# Designing a minibinder against a Shewanella acetyltransferase

The target was a GNAT family N-acetyltransferase from Shewanella, or possibly one domain of it.

Target sequence: MLFTIRKGVLTDAAAIVQLEREHINDELIRPVAALHAHSFTLNEVKTLINHHWLVVAEVQGKIIAYVVAAKWAFFSSQPLYRYIIQRIKFADVDGCALSTTNTCQYGPVWIDPSYRGQGIFEALANELKHQVKATYPFMVTFISGDNKRSLAAHKNKAAMHVLEYFTFEQRDYQLLATDNHQSTEAN

Starting minibinder, 67 residues: MEVREAFADVDATEDEIIEAIKMAFFKDFGILDGDDYELVRYEVEPYKDANGFDWLKATGWFREKGQ

Modelled complex:
Amino acid sequence: MLFTIRKGVLTDAAAIVQLEREHINDELIRPVAALHAHSFTLNEVKTLINHHWLVVAEVQGKIIAYVVAAKWAFFSSQPLYRYIIQRIKFADVDGCALSTTNTCQYGPVWIDPSYRGQGIFEALANELKHQVKATYPFMVTFISGDNKRSLAAHKNKAAMHVLEYFTFEQRDYQLLATDNHQSTEAN
Amino acid sequence: MEVREAFADVDATEDEIIEAIKMAFFKDFGILDGDDYELVRYEVEPYKDANGFDWLKATGWFREKGQ
């Protein structure tokens, strides 16, 4: 089945909100443990589309996948994200020190289970990197250590590298980063 | 008058502080196509979080345009 990758637009917002609500516990959508999981509201999705980055995959006019990147300010009302913001200041990628001026938050990502394994994850990541790289050379995400499927996908298909392992509110996470000027090979 | 709080790094510029405040507001009130609300003023104070990290805690006041 052929899929199309494109920027999200405001008329997509209601569909994305519905997908968020229906799949709130999906491992790819929520890299954060369920206790910290929140689905995006309509207003939040519209903000992501207009002021941040949201990329969709479509098949025959239906959204079957999406990925988000956002400036840290979008998430910094939450204590976990404030903790992450401080941790990235101790990290580097290939000798380049990280900070909030050269990184943004990657994620969440969702792919309809019937469309997984078809290169959509890689295509979303590459298009997102292309759109973000003019503003931020790196994206950072964090994934619960329990979420082995998401960890493997991000490391193998989005060229993400572990920056550190950390614990927050008694849960273990991996902090990951990727270079937006390096594309991943499609599989 | 709507009030929102945000956090910025201790070395944030004025533009970065304003952006943080506007993001906190946009999440509750959705997309402002430039015409709904304006930031009237903001205040900044030092803030130390529960993990001992230092921040700037910013408070912004928003008013509907044309009011």
């Amino acid at each position: 089945m052929l899929f199309t990758i494109r920027k999200g637009v405001l008329t997509d917002a209601a569909a994305i909100v519905q997908l968020e609500r229906e799949h709130i516990n999906d491992e790819l959508i929520r890299p954060v443990a369920a206790l910290h999981a929140h689905s995006f509201t309509l207003n939040e999705v519209k903000t992501l589309i207009n002021h941040h980055w949201l990329v969709v995959a479509e098949v025959q006019g239906k959204i079957i996948a999406y990925v988000v990147a956002a400036k840290w300010a979008f998430f910094s009302s939450q204590p976990l994200y404030r903790y992450i913001i401080q941790r990235i200041k101790f990290a580097d990628v290939d000798g380049c020190a990280l900070s909030t001026t050269n990184t943004c938050q990657y994620g969440p990502v969702w792919i309809d289970p019937s469309y997984r394994g078809q290169g959509i994850f890689e295509a979303l990541a590459n298009e997102l990197k292309h759109q973000v790289k003019a503003t931020y050379p790196f994206m950072v995400t964090f994934i619960s250590g329990d979420n082995k499927r998401s960890l493997a996908a991000h490391k193998n298909k989005a060229a993400m590298h572990v920056l550190e392992y950390f614990t927050f509110e008694q849960r273990d996470y991996q902090l990951l980063a990727t270079d937006n000027h390096q594309s991943t090979e499609a599989n | 008058m709507e009030v929102r709080e945000a956090f910025a790094d201790v070395d944030a510029t004025e533009d970065e502080i304003i952006e943080a405040i506007k993001m906190a507001f946009f999440k509750d009130f959705g997309i402002l196509d430039g015409d709904d609300y304006e930031l009237v003023r903001y205040e900044v104070e030092p803030y130390k979080d529960a993990n001992g990290f230092d921040w700037l805690k910013a408070t912004g006041w928003f008013r509907e345009k044309g009011q």

The site was largely helical. At the outset, the binder's first helix and the following loop faced target residues from N43 to H52 and from K71 to F74, while its strands met the target helix bearing R82, I85 and Q86.

Every structure and outcome here was computed, and nothing was measured. Each candidate was made from, and compared with, the best design so far, called the working design.

## 1. Positions 31 and 53

Changing I to W at loop position 31 and F to V at position 53, in the third strand, was predicted to be harmful. Binder I31 had rested against target K46 and N50, and binder F53 against target Y83 and Q86. The candidate could not be placed reliably on the target. Added bulk in the loop or lost aromatic surface on the strand might have been responsible, and neither edit was kept.

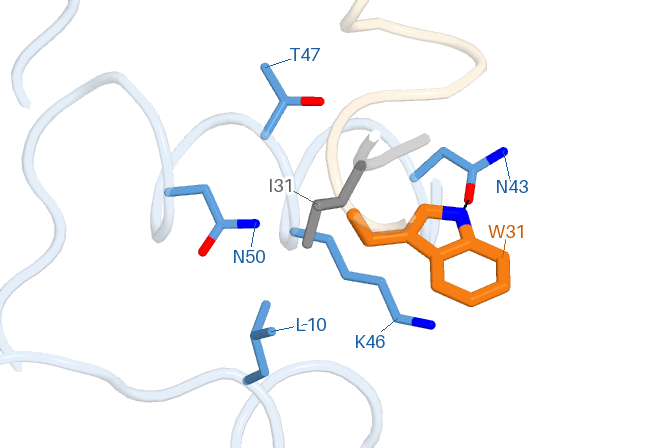
I to W at position 31 near target K46, T47 and N50, with the old side chain gray, the new one orange and target residues blue. Here and below, any dashes link polar atoms that lie close in one sampled model; the description keeps to bonds found in a majority of the models.

## 2. Position 29

An edit of F to L at loop position 29 was predicted to be harmless. Both side chains only grazed target N43, which suggested that the ring contributed little there. With nothing gained, the working design retained F29.

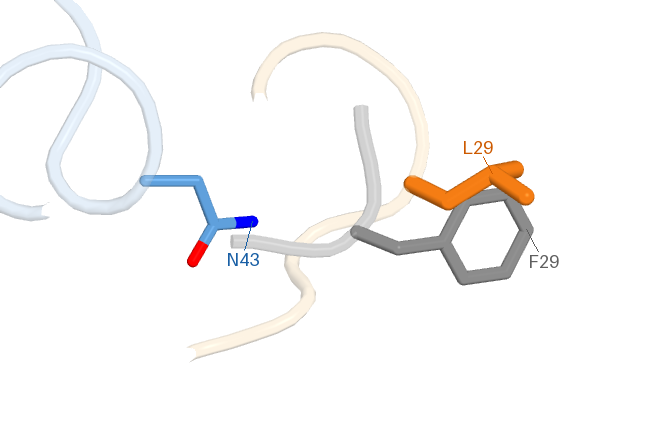
F to L at position 29, beside target N43.

## 3. Positions 31 and 55

Together, I to L at position 31 and W to K at position 55, in the third strand, were predicted to be very harmful. Binder I31 had met target K46 and N50, while binder W55 had covered target R82, I85 and Q86. No dependable arrangement emerged, and the candidate was dropped. Lysine would replace a broad ring with a positive charge near an arginine, a plausible cause, although the edits were not separated.

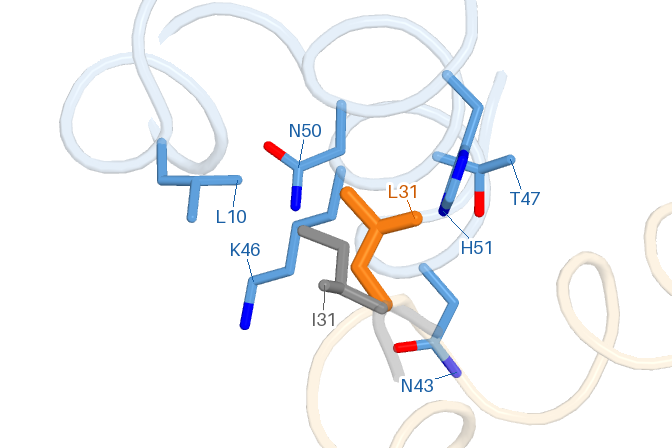
I to L at position 31 near target K46, N50 and H51, with the candidate laid onto the earlier pose.

## 4. Positions 16 and 25

Two edits in the first helix, E to D at position 16 and F to L at position 25, were predicted to be helpful. Binder E16 had brushed target T101, whereas D16 had no consistent partner, and position 25 had none before or after. Elsewhere, binder M23 traded contact with target H51 for target F74. The contacts did not clearly explain the gain. Both edits entered the working design.

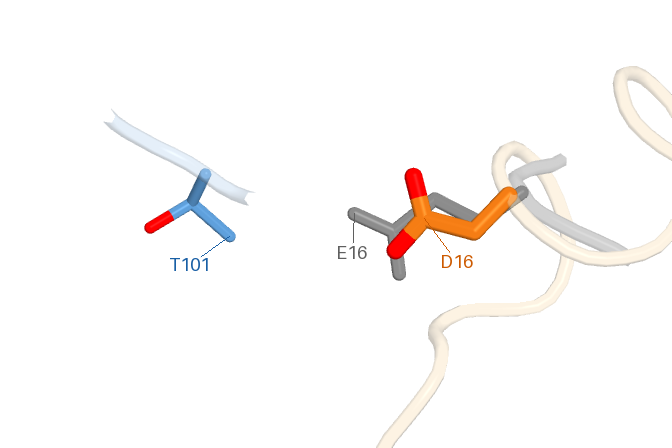
E to D at position 16, beside target T101.

## 5. Positions 20 and 55

This candidate combined A to I at helix position 20 with W to Y at position 55, and was predicted to be very harmful. Binder A20 had lightly touched target A73, and binder W55 had lain across target R82, I85 and Q86. The new complex was too uncertain to interpret. Isoleucine may have crowded the interface, or tyrosine may have been too small to replace tryptophan. Both were discarded.

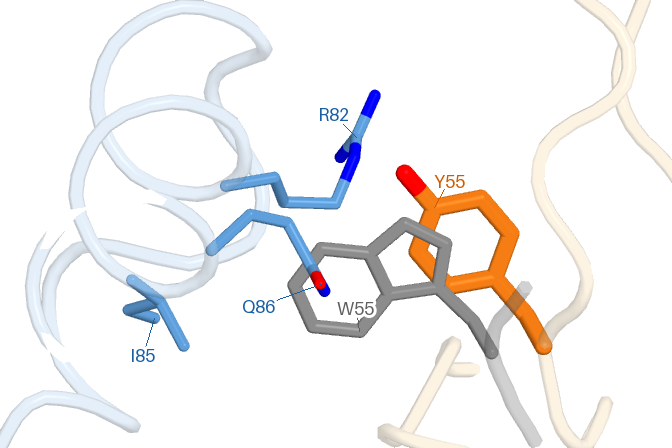
W to Y at position 55, with target R82, I85 and Q86.

## 6. Positions 26 and 31

The pairing of F to Y at helix position 26 with I to Y at position 31 was predicted to be harmful. Binder Y26 preserved the backbone hydrogen bond to target T47 and the packing against target H51. Binder I31, by now only skimming H51, gave way to a tyrosine lying against target N50 and H51. These contacts left the decline unexplained, and the working design stood.

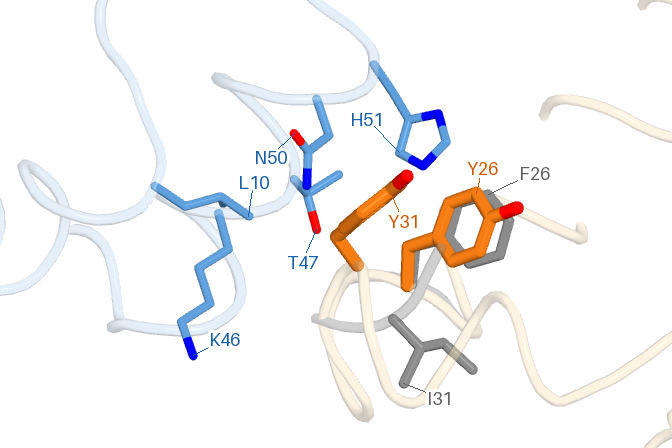
F to Y at position 26 and I to Y at position 31, with target T47, N50 and H51.

## 7. Position 27

On its own, K to Y at helix position 27 was predicted to be harmful. Binder K27 had lain against target E44 and F74 and donated a hydrogen bond to the F74 backbone. With tyrosine, the binder's placement became uncertain. A flexible, positive side chain probably suited this spot beside an acidic residue better than a rigid ring, and K27 stayed.

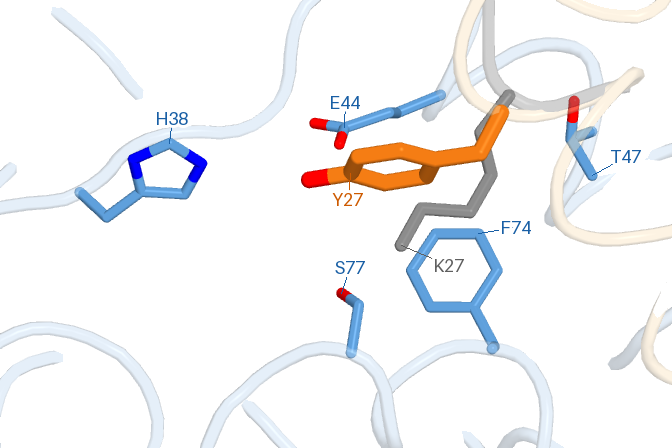
K to Y at position 27 near target E44, F74 and S77, with the candidate laid onto the earlier pose.

## 8. Position 20

Changing A to Q at position 20 was predicted to be harmful. Where alanine had scarcely reached target A73, glutamine pressed against it and hydrogen bonded to target S76. Binder K27 also gained a salt bridge to target E44. Crowding, or the cost of stripping water from an amide, may have outweighed these additions. The edit was dropped: extra contacts did not guarantee a better prediction.

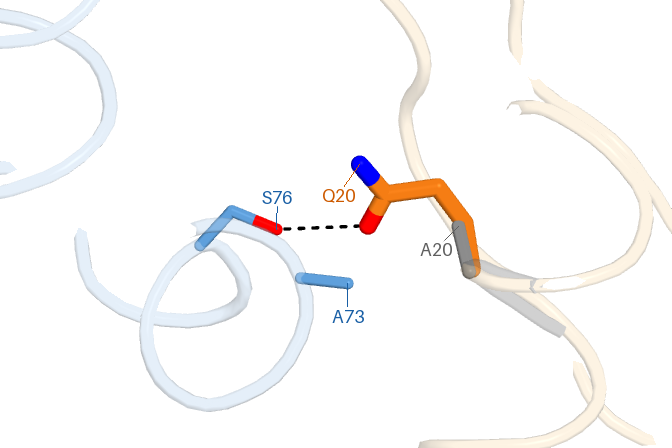
A to Q at position 20, with target A73 and S76.

## 9. Positions 7 and 29

The edits F to L at position 7, in the first strand, and F to Y at position 29 were predicted to be harmful. Binder L7 still met target R82, and binder Y29 still only grazed target N43. Elsewhere, binder E19 added packing against target K71, and binder K27 a salt bridge to target E44. An aromatic face may have suited arginine better than leucine did, but that edit was not isolated. Neither was kept.

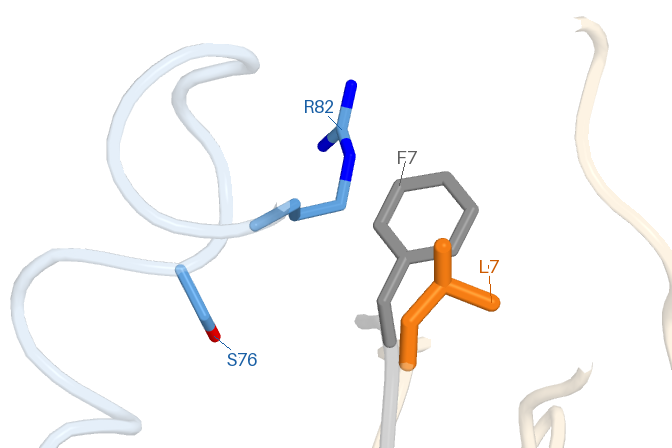
F to L at position 7, with target S76 and R82.

## 10. Position 19

A single edit, E to L at helix position 19, was predicted to be very helpful. Glutamate had formed a salt bridge with target K71. Leucine instead nestled among target H52, K71, A73 and F74, and the binder shifted. Those rings, the alanine methyl and the lysine's carbon chain offered a largely nonpolar patch, which probably suited leucine better than a charged group.

In the new pose, binder F7 gained a backbone hydrogen bond to target S76, while binder D9 met target I85 and hydrogen bonded to target T100. Binder M23 left target H52 and A73, and binder F26 lost its backbone bond to target T47. One side chain had thus rearranged contacts across the interface. L19 joined the working design.

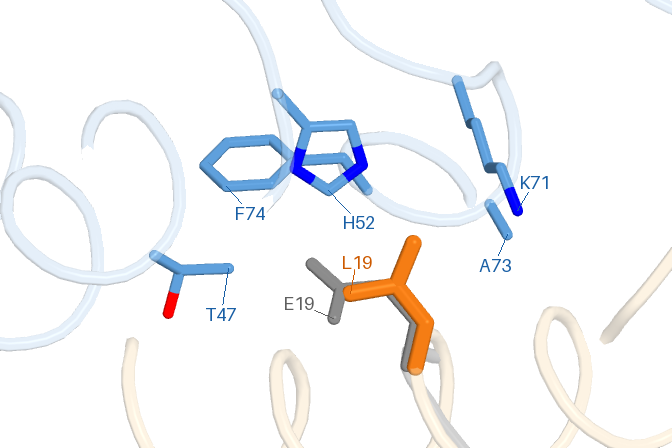
E to L at position 19 among target H52, K71, A73 and F74, with the old binder laid onto the new pose.

## 11. Position 19

Going from L to F at position 19 was predicted to be very harmful. Phenylalanine retained target H52, K71 and A73 but lost F74, and the binder moved again. Binder M23 picked up target H51, H52 and A73, but binder F7 lost its bond to target S76, and binder D9 its packing against target I85 and T100. The patch apparently required a suitable size and shape as well as nonpolar character. L19 remained.

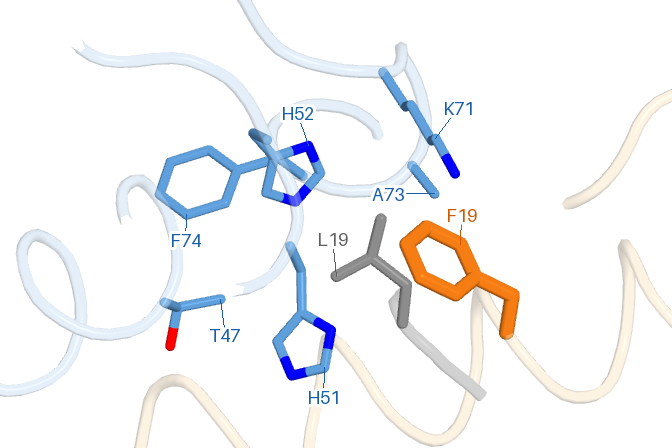
L to F at position 19, with target H52, K71, A73 and F74.

## 12. Positions 26 and 34

Combining F to L at position 26 with G to E at loop position 34 was predicted to be harmful. Binder F26 had by now settled against target N43, with a backbone hydrogen bond to target T41. Leucine kept the packing but lost the bond. Binder G34 had brushed target N43, and E34 brushed both N43 and T47, while binder M23 exchanged target T47 for E44. Losing glycine's flexibility may have strained the loop, although either edit could have contributed. Both were set aside.

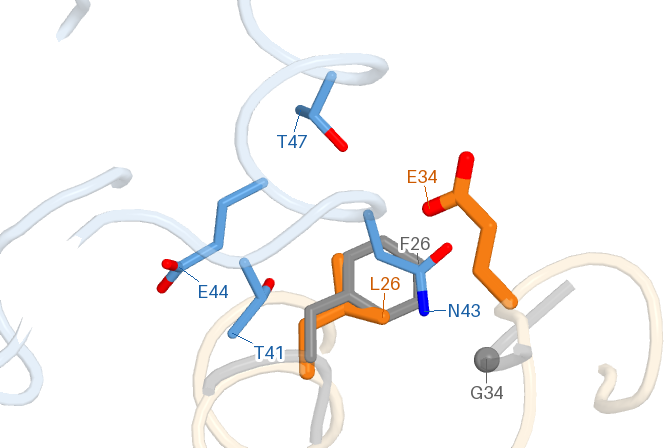
F to L at position 26 and G to E at position 34, with target T41, N43, E44 and T47.

## 13. Positions 29 and 53

Together, F to P at position 29 and F to N at position 53 were predicted to be helpful. Binder position 29 remained peripheral, now grazing target T41 instead of N43. Binder N53 lay against target Q86 as F53 had, and binder M23 gained contact with target E44. Proline may have steadied the loop, or asparagine may have suited its polar neighbor, but neither could be credited alone. Both were carried forward.

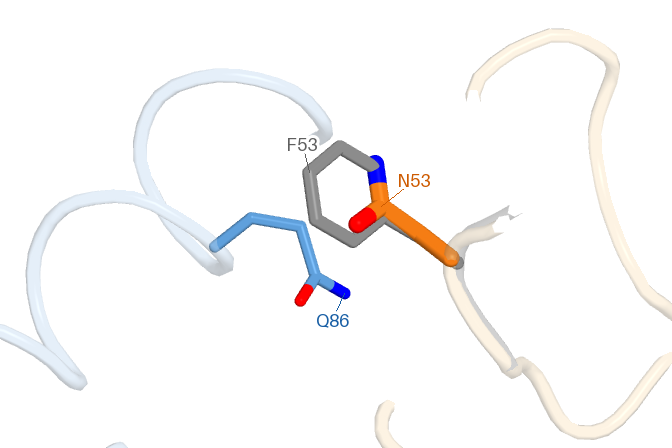
F to N at position 53, beside target Q86.

## 14. Positions 26 and 42

This candidate carried F to L at position 26 and Y to F at position 42, in the second strand, and was predicted to be harmless. Binder L26 preserved both the backbone bond to target T41 and the packing against target N43. Binder position 42 had no lasting target contact in either form. A ring at position 26 therefore seemed dispensable, casting some suspicion on the glycine edit in candidate 12, though the background differed. The working design was unchanged.

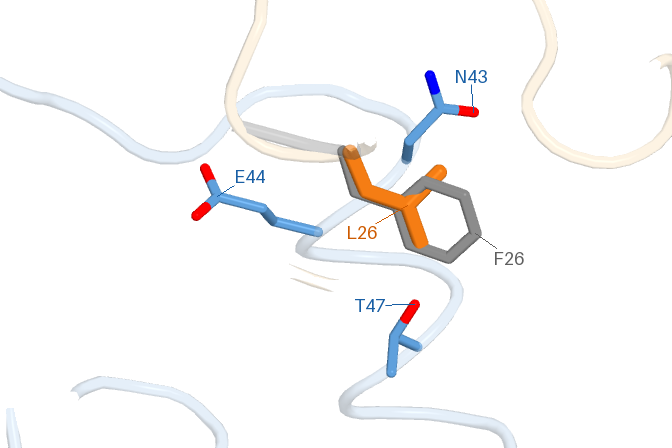
F to L at position 26, with target N43, E44 and T47.

## 15. Positions 34 and 55

Changing G to R at position 34 and W to R at position 55 was predicted to be very harmful. Binder G34 had made a backbone hydrogen bond to target N43, and binder W55 had spanned target R82, I85 and Q86. The candidate had no trustworthy placement and was rejected. Every replacement of W55 had now accompanied a large decline, suggesting that its ring mattered, although each came with a second edit.

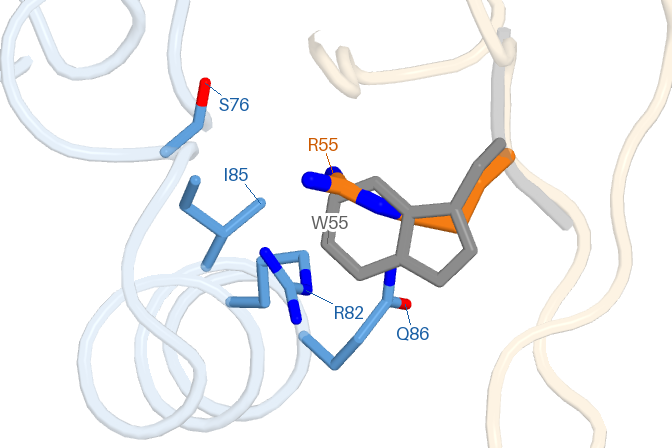
W to R at position 55 near target R82, I85 and Q86, with the candidate laid onto the earlier pose.

## 16. Position 23

The edit M to G at helix position 23 was predicted to be harmful. Methionine had reached across target E44, T47 and F74, whereas glycine made only faint contact with F74. Binder D16 gained target A73 and binder K27 moved its packing from target S77 to Q78, but binder D9 lost packing against target I85 and T100. Glycine probably left a gap and may have loosened the helix. M23 was retained.

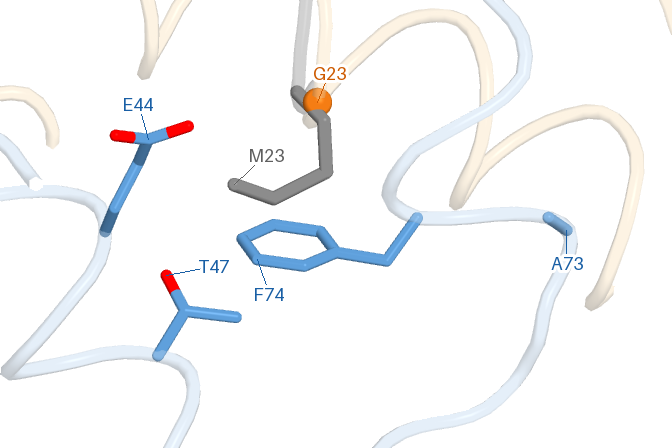
M to G at position 23, with target E44, T47 and F74.

## 17. Position 16

An edit of D to W at position 16 was predicted to be harmless. Binder D16 had by this stage formed a salt bridge with target K71. Tryptophan instead lay against target W72, A73, I85 and T100, while binder D9 lost its packing against the latter two and its hydrogen bond to T100. Gains and losses seemed to cancel, and D16 stayed.

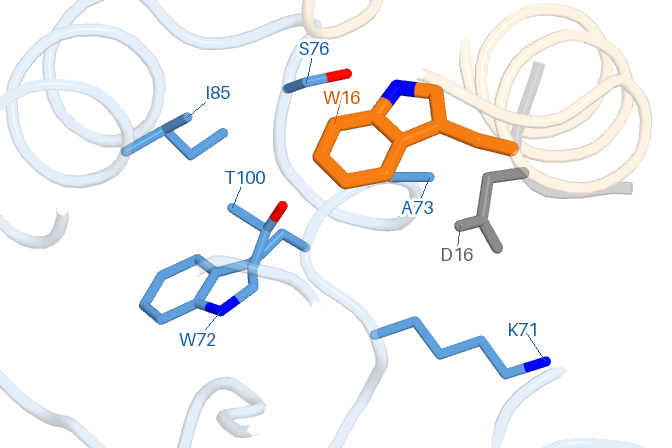
D to W at position 16, with target K71, W72, A73, I85 and T100.

## The resulting design and what the target wanted

Candidate 13 was the best overall, with a confidently modelled interface and a large predicted improvement over the start. It carried E to D at position 16, E to L at position 19, F to L at position 25, F to P at position 29 and F to N at position 53.

Final sequence: MEVREAFADVDATEDDIILAIKMALFKDPGILDGDDYELVRYEVEPYKDANGNDWLKATGWFREKGQ

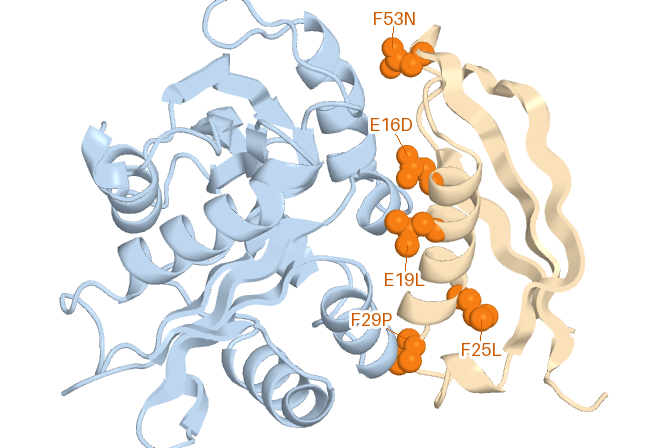
The final complex, with the target pale blue, the binder pale orange and side chains differing from the start as orange spheres.

The predictions most clearly favored a medium, nonpolar side chain at binder position 19, where leucine faced target H52, K71, A73 and F74. Along the same helix, they favored a small alanine at 20, a long methionine at 23 and a flexible lysine at 27, which ended up hydrogen bonded to target S77. Binder position 26 accepted phenylalanine or leucine, and position 16 aspartate or tryptophan.

Less directly, paired edits supported keeping the binder's aromatic F7 against target R82, its broad W55 across target R82, I85 and Q86, and its I31 and G34, which made backbone bonds to target N43. Binder position 53 did not need a ring. Binder D9, never edited, supplied a salt bridge to target K89 and a hydrogen bond to target T100.

The predictions argued against glutamate or phenylalanine at binder position 19, glutamine at 20, glycine at 23, tyrosine at 27 and, probably, replacing tryptophan at 55.